How does a small antibody grip a surface that mixes greasy side chains, exposed backbone and positive charge? That is the problem at this site on a putative head-tail joining protein from Acidovorax radicis, and the binder is a nanobody. All structures and outcomes here come from computation, with no experiment behind them.

Target sequence: MQAGRISLKCLLQQPSGAVDELQQPIPDDWVTIAEPWCDPVSQSGIEAIRAGADTSVVRVSMGMRARAGVTAAMRLVGKYSGTVYQIEAVLPDNRDRSRMFLVCKVVS

Starting nanobody: QVQLQESGGGLVQPGGSLRLSCAASGTIVSGAVMGWYRQAPGKERELVASIYPDGVADYAESVEGRFTISRDNVKNTLYLQMNSLKPEDTAMYYCRDFKSQSWGQGTQVTVSS

Here is the predicted structure of the unmutated complex.
Amino acid sequence: MQAGRISLKCLLQQPSGAVDELQQPIPDDWVTIAEPWCDPVSQSGIEAIRAGADTSVVRVSMGMRARAGVTAAMRLVGKYSGTVYQIEAVLPDNRDRSRMFLVCKVVS
Amino acid sequence: QVQLQESGGGLVQPGGSLRLSCAASGTIVSGAVMGWYRQAPGKERELVASIYPDGVADYAESVEGRFTISRDNVKNTLYLQMNSLKPEDTAMYYCRDFKSQSWGQGTQVTVSS
Repeated sequence: MQAGRISLKCLLQQPSGAVDELQQPIPDDWVTIAEPWCDPVSQSGIEAIRAGADTSVVRVSMGMRARAGVTAAMRLVGKYSGTVYQIEAVLPDNRDRSRMFLVCKVVS
Repeated sequence: QVQLQESGGGLVQPGGSLRLSCAASGTIVSGAVMGWYRQAPGKERELVASIYPDGVADYAESVEGRFTISRDNVKNTLYLQMNSLKPEDTAMYYCRDFKSQSWGQGTQVTVSS
């Protein structure tokens, strides 16, 4: 059943680039650069199982509109859920060049 | 070194309009991913709009339909046209170049009756 398409409003975030007094990057300091609608796409339960040794690693492919400048240093955060998705790979959609996929590890 | 200078802020009545400008040097605006942000007193800085080299733009839900991000490639300048302004739009507005992570110094927009 495809009624009720699952789309998540997300925050696409990059590291802020801010540094402390010792010129070290400030951890967990993020700047939102876009608020894409993301479509979680599970290729199979195997991706979730393959990622989850016990309990700890779930992976989700997130589809969204293609946009320049997205890198694996960035993350997605569910705008309403607060769930953090660390980006591990940035992939084009070979069937639809207006779209892209982000392979993400669910962190929280 | 990327340098960004915002201008065009001011005091305006509700329902009014302003156009903000961000003059850029050290980067080419037409090829950059850039955005506008705002910070209201007591709040965190939030994304307002972003624009990509292909000319497509993203908008925060709170401003969609009222604000328009654009650029002038000859002047190397980013713009934010703000229409139908509301008191909740009162904030310091900043432009940002996403690759260099540079910010401007900001321009104040105050919307009050």

Residues are numbered sequentially along each chain, without an antibody numbering scheme.

## A ring at 56

What happens when V56F replaces a CDR2 valine resting against target Arg65? The mutant is predicted to bind more tightly and becomes the current lead. Phe56 contacts both target Arg65 and Arg67, and arginine's flat, charged tip may suit its ring. Meanwhile, binder Tyr52 loses its hydrogen bond to Arg67, and binder Asp58 its salt bridge to Arg65.

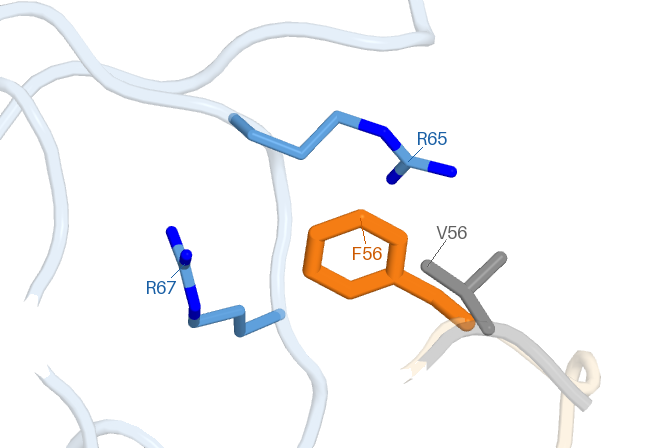
V56F beside target Arg65 and Arg67, with the old side chain gray, the new one orange and target residues blue. In every panel, a dashed line is a polar contact in that particular model; some don't hold up in repeat predictions, and the text doesn't count them.

## Isoleucine at 33

Binder Val33, in CDR1, touches target Ala68, so what does V33I do? It is predicted to weaken binding. That contact survives and binder Tyr52 also reaches Ala68, so the contacts leave the decline unexplained.

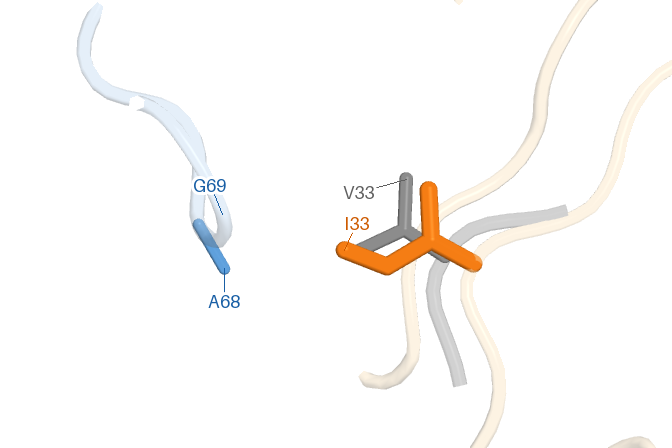
V33I with target Ala68 and Gly69.

## Tryptophan in CDR3

Binder Phe98 leans on target Ile33, and its backbone hydrogen-bonds to target Gln14. How does F98W fare? The change is predicted to destabilize the complex. Trp98 touches target Gln14, Ile33, Gly69 and Met74, but the hydrogen bond disappears, as do contacts from binder Val33 and Trp103. Its bulk may displace its neighbors.

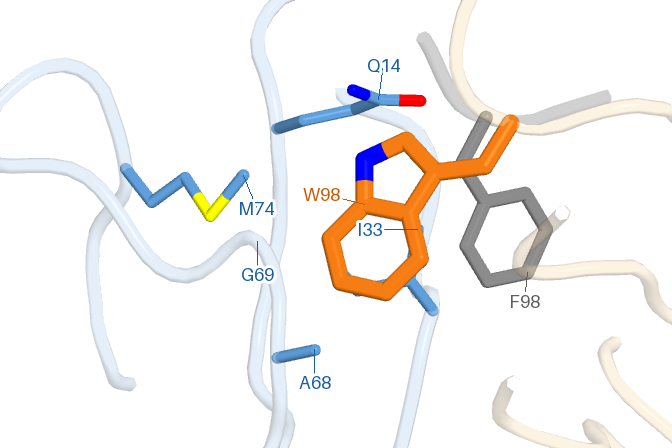
F98W among target Gln14, Ile33, Ala68, Gly69 and Met74.

## An acid at 52

Can Y52E improve on a CDR2 tyrosine lying against target Arg67? Predicted binding is far weaker. Glu52 forms salt bridges with target Arg65 and Arg67, yet binder Val33, Phe56 and Phe98 each lose an interaction. Charge pairing apparently cannot replace the ring.

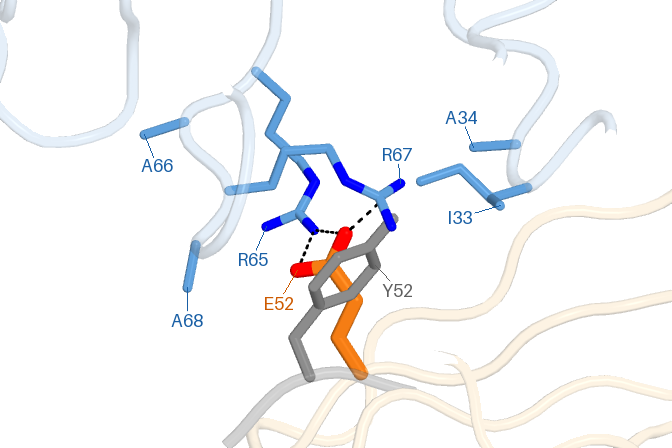
Y52E near target Ile33, Ala34 and Arg65 through Ala68.

## An amide at 52

What if Y52N puts a neutral, polar group where the tyrosine meets target Arg67? This is predicted to destabilize the complex severely. No reliable binding arrangement emerges, perhaps because asparagine offers too little flat surface.

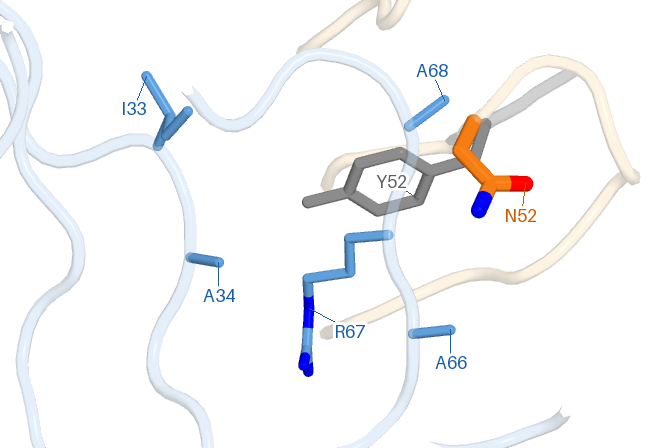
Y52N, overlaid on the earlier design's pose, near target Ile33, Ala34 and Arg67.

## Leucine at 33

Does V33L suit the spot where binder Val33 meets target Ala68? The mutant is predicted to bind more weakly. Leu33 only grazes target Ile33, Ala68 and Gly69, suggesting that its extra length buys no snug fit.

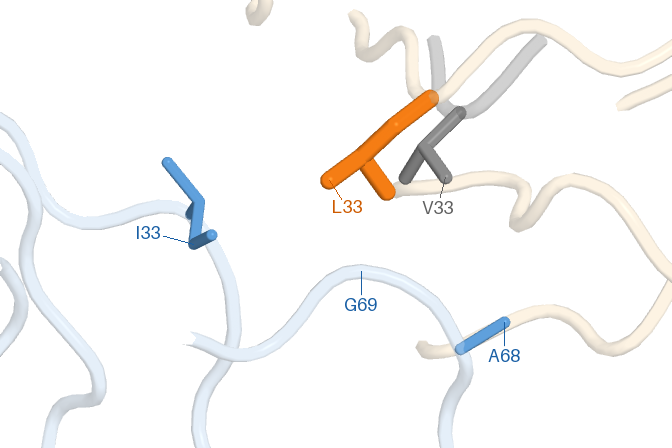
V33L with target Ile33, Ala68 and Gly69.

## Positions 58 and 96

Binder Asp58 forms a salt bridge with target Arg67, while binder Arg96 hydrogen-bonds to target Gln14 and rests on target Val31. What comes of D58W+R96N? Predicted binding falls sharply, and the nanobody's placement becomes uncertain. This pair alone cannot tell us which change is responsible.

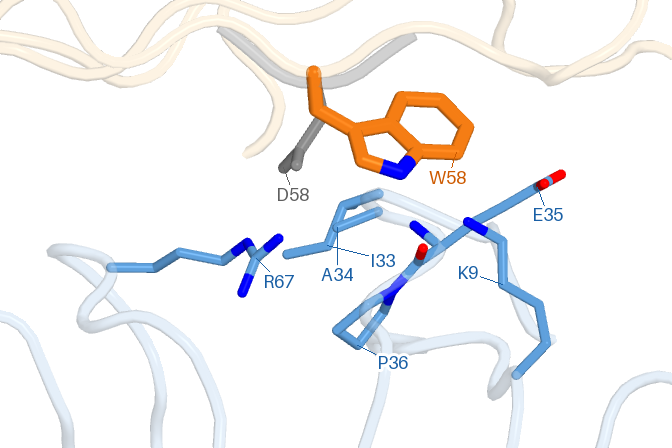
D58W, overlaid on the earlier design's pose, near target Lys9, Ile33 through Pro36 and Arg67.

## An acid at 56

Binder Phe56 lies against target Arg65 and Arg67, so would F56E suit their charge? It is predicted to weaken binding greatly. Glu56 hardly reaches Arg65, although binder Asp58 regains its salt bridge there. The new acid may pay for shedding water without finding a firm partner.

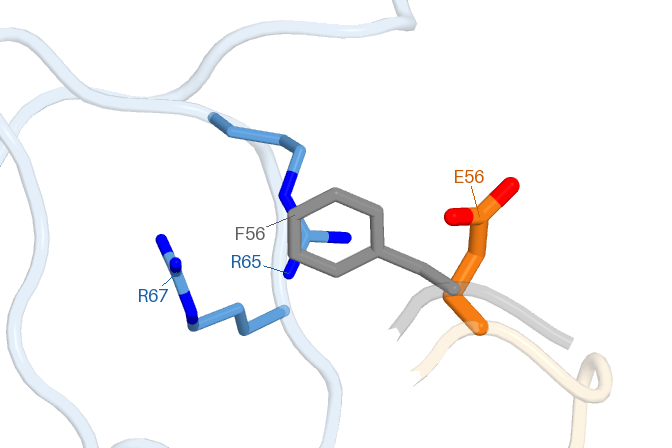
F56E beside target Arg65 and Arg67.

## Leucine at 52

With Y52L, can a branched hydrocarbon take over the tyrosine's contact with target Arg67? The mutant is predicted to bind much more weakly and has no dependable docking position. Greasiness alone seems insufficient here.

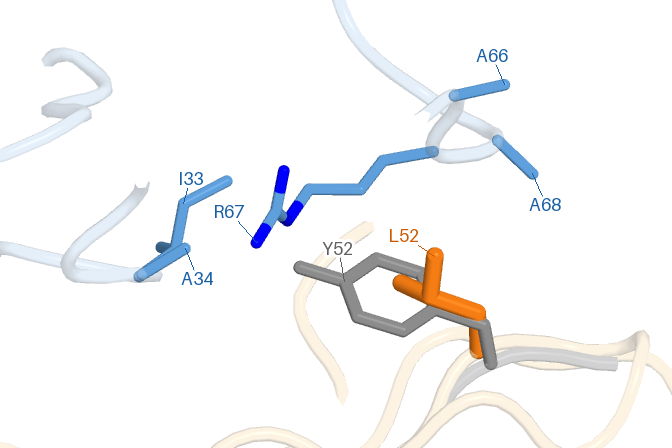
Y52L, overlaid on the earlier design's pose, near target Ile33, Ala34 and Arg67.

## Two hydrocarbons in CDR2

How does Y52L+D58I behave, replacing both a ring and a salt bridge at target Arg67? The complex is predicted to be far less stable, with no trustworthy geometry. Y52L does that by itself, so we learn little about position 58.

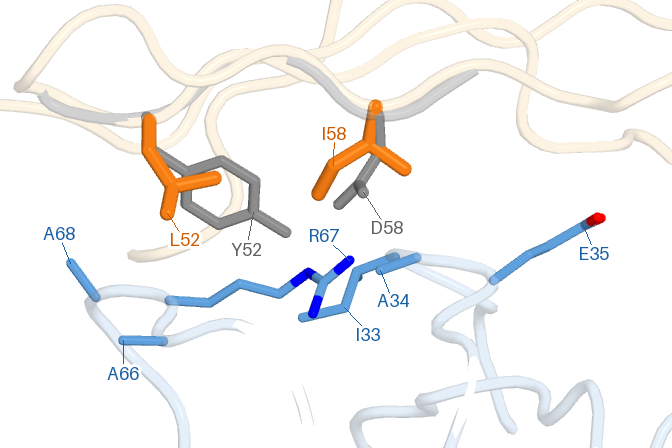
Y52L+D58I, overlaid on the earlier design's pose, near target Ile33 through Glu35 and Arg67.

## Threonine at 56

What does F56T do in place of the ring touching target Arg65 and Arg67? Predicted binding is about the same, and the current lead stays. Thr56 only brushes Arg65, but binder Tyr52 recovers its hydrogen bond to Arg67 and binder Asp58 its salt bridge to Arg65, which may compensate.

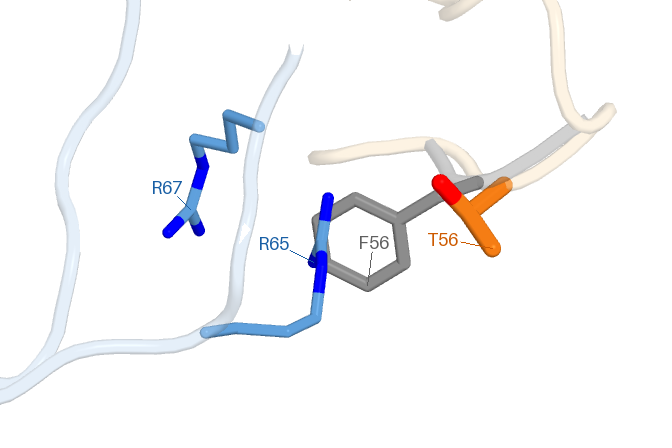
F56T beside target Arg65 and Arg67.

## Isoleucine at 56

And if F56I replaces that same ring against target Arg65 and Arg67? The change is predicted to weaken binding. Ile56 contacts only Arg65. The same two polar interactions return as with threonine, so contacts do not explain why these mutants differ.

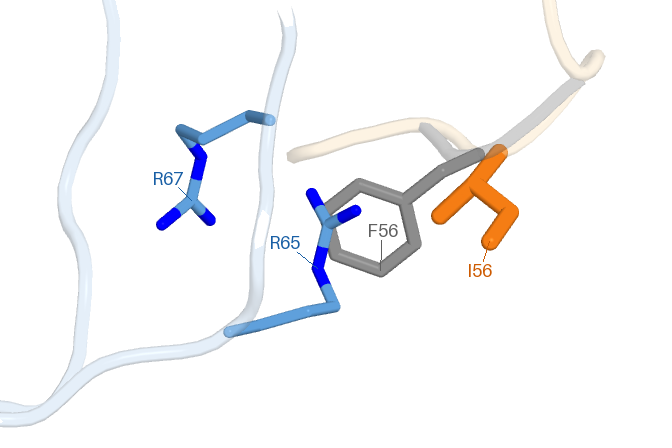
F56I beside target Arg65 and Arg67.

## Asparagine at 96

What does R96N do alone, shortening the CDR3 residue that reaches target Gln14 and Val31? It is predicted to destabilize the complex substantially. Asn96 makes no lasting contact, probably for lack of reach, and new packing by binder Tyr37 and Gln101 does not make up the loss. This change could account for the D58W+R96N result.

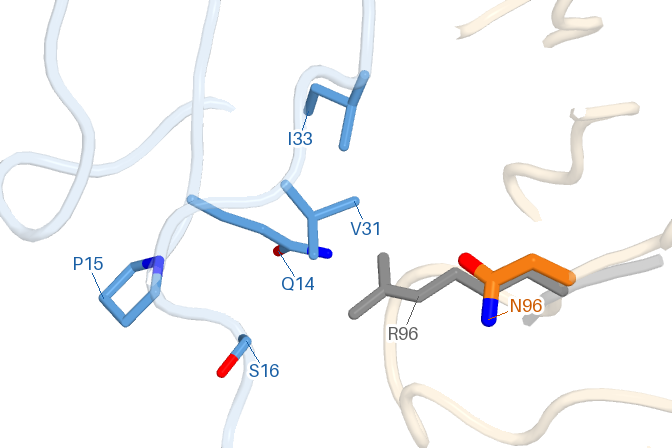
R96N near target Gln14, Pro15, Ser16, Val31 and Ile33.

## Lysine at 52

How does Y52K compare with the tyrosine resting on target Arg67? Far weaker binding is predicted, with no convincing bound arrangement. Lysine lacks a ring and may also be repelled by the target's arginines.

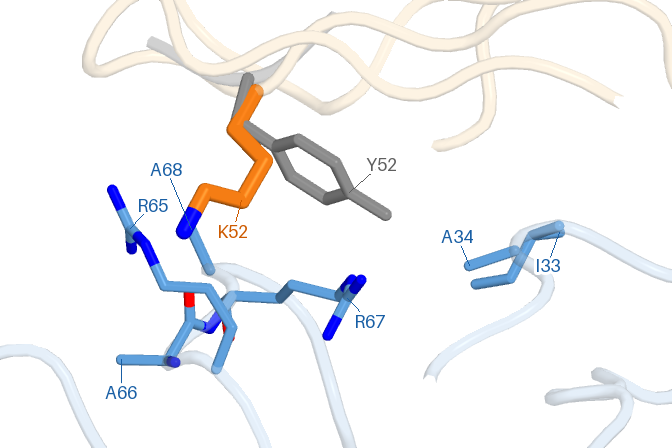
Y52K, overlaid on the earlier design's pose, near target Ile33, Ala34, Arg65 and Arg67.

## Phenylalanine at 52

What if Y52F removes just the hydroxyl from the ring against target Arg67? This is predicted to strengthen binding, and the mutant becomes the current lead. Phe52 keeps that contact and adds target Leu12, Ile33 and Ala34, suggesting that a ring without a polar tip settles better into this greasy patch.

Binder Asp54 now touches target Arg67 and Ala68 and hydrogen-bonds to the latter's backbone. The gain comes even though binder Val33 leaves Ala68, and binder Arg96 and Phe98 lose their hydrogen bonds to target Gln14.

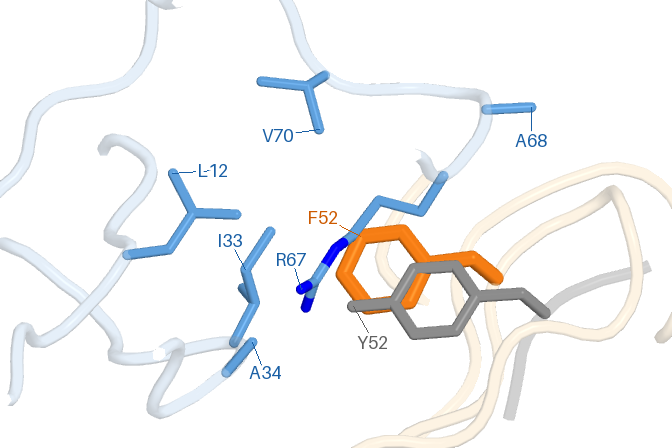
Y52F among target Leu12, Ile33, Ala34, Arg67, Ala68 and Val70.

## Positions 33 and 98

Binder Val33 now has no stable contact, while binder Phe98 rests on target Gln14 and Ile33. What does V33I+F98T bring? The pair is predicted to stabilize the complex and is carried forward.

Thr98 keeps both contacts, and hydrogen bonds to target Gln14 return from its backbone and from binder Arg96. Binder Gln101 gains packing on target Ser16 and Gly17, though binder Phe52 leaves target Ile33. The binder's new Ile33 only skims the surface. A smaller residue at 98 may let CDR3 settle, but neither change is tested alone in this background, so neither can take the credit.

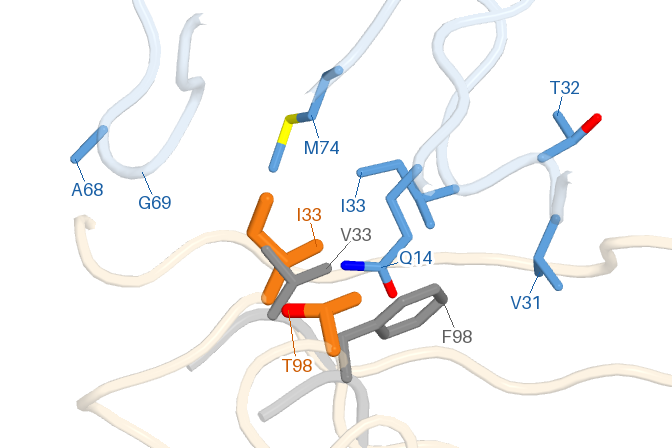
V33I+F98T near target Gln14, Val31, Ile33, Ala68, Gly69 and Met74.

## Two glutamates

Binder Asp58 touches target Ala34 and Glu35, hydrogen-bonds to the Glu35 backbone and pairs with target Arg67. Binder Gln101 hydrogen-bonds to the backbone of target Pro15 and rests on target Ser16 and Gly17. What follows from D58E+Q101E?

The mutant is predicted to bind far more weakly, and its docking is unreliable. A longer acid may fit poorly at 58, and glutamate at 101 lacks glutamine's hydrogen-bond donor, but the two effects cannot be separated.

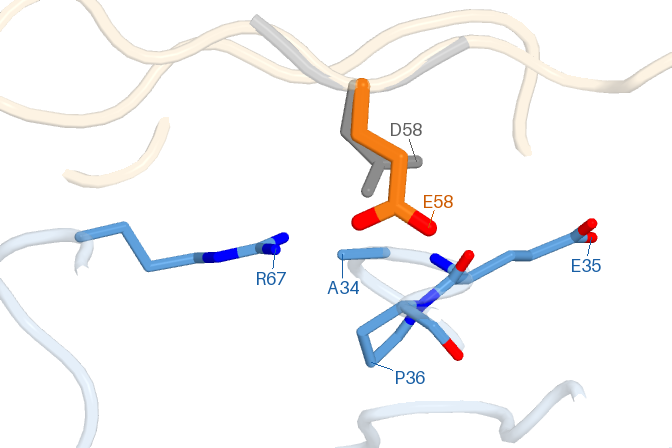
D58E, overlaid on the earlier design's pose, near target Ala34, Glu35, Pro36 and Arg67.

## What this target wants

The best design carries V33I+Y52F+V56F+F98T. It is predicted to bind far more tightly than the starting nanobody, with a confidently modelled interface.

Final nanobody: QVQLQESGGGLVQPGGSLRLSCAASGTIVSGAIMGWYRQAPGKERELVASIFPDGFADYAESVEGRFTISRDNVKNTLYLQMNSLKPEDTAMYYCRDTKSQSWGQGTQVTVSS

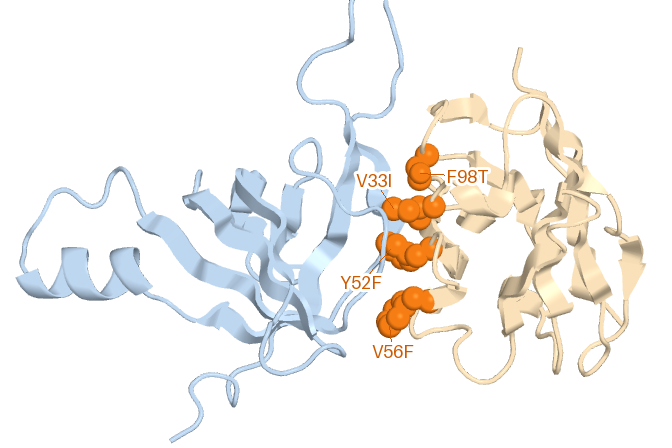
The final complex, with the target pale blue, the binder pale orange and side chains that differ from the start as orange spheres.

The predictions favor an aromatic ring at binder position 52, preferably phenylalanine, against target Leu12, Ala34 and Arg67. They also favor the long Arg96, which reaches target Gln14, Ser16 and Val31. At 56, phenylalanine and threonine do about equally well beside the target's arginines. Thr98 is favored together with binder Ile33, in the Phe52 background.

Binder Asp58 and Gln101 supply polar contacts that look worth keeping, although neither is changed alone. The untested framework residues Tyr37, Leu47 and Trp103, along with Ser50 in CDR2, hold the target strand from Val31 to Ala34 through packing and hydrogen bonds to its backbone. Binder Pro53 and Asp54 cover the loop around target Ala68.

The predictions argue against nonaromatic residues at 52, asparagine at 96, tryptophan at 98, isoleucine at 56 and enlarging position 33 by itself beside Tyr52. They also discourage glutamate at 52 or 56, however inviting the target's positive charge looks.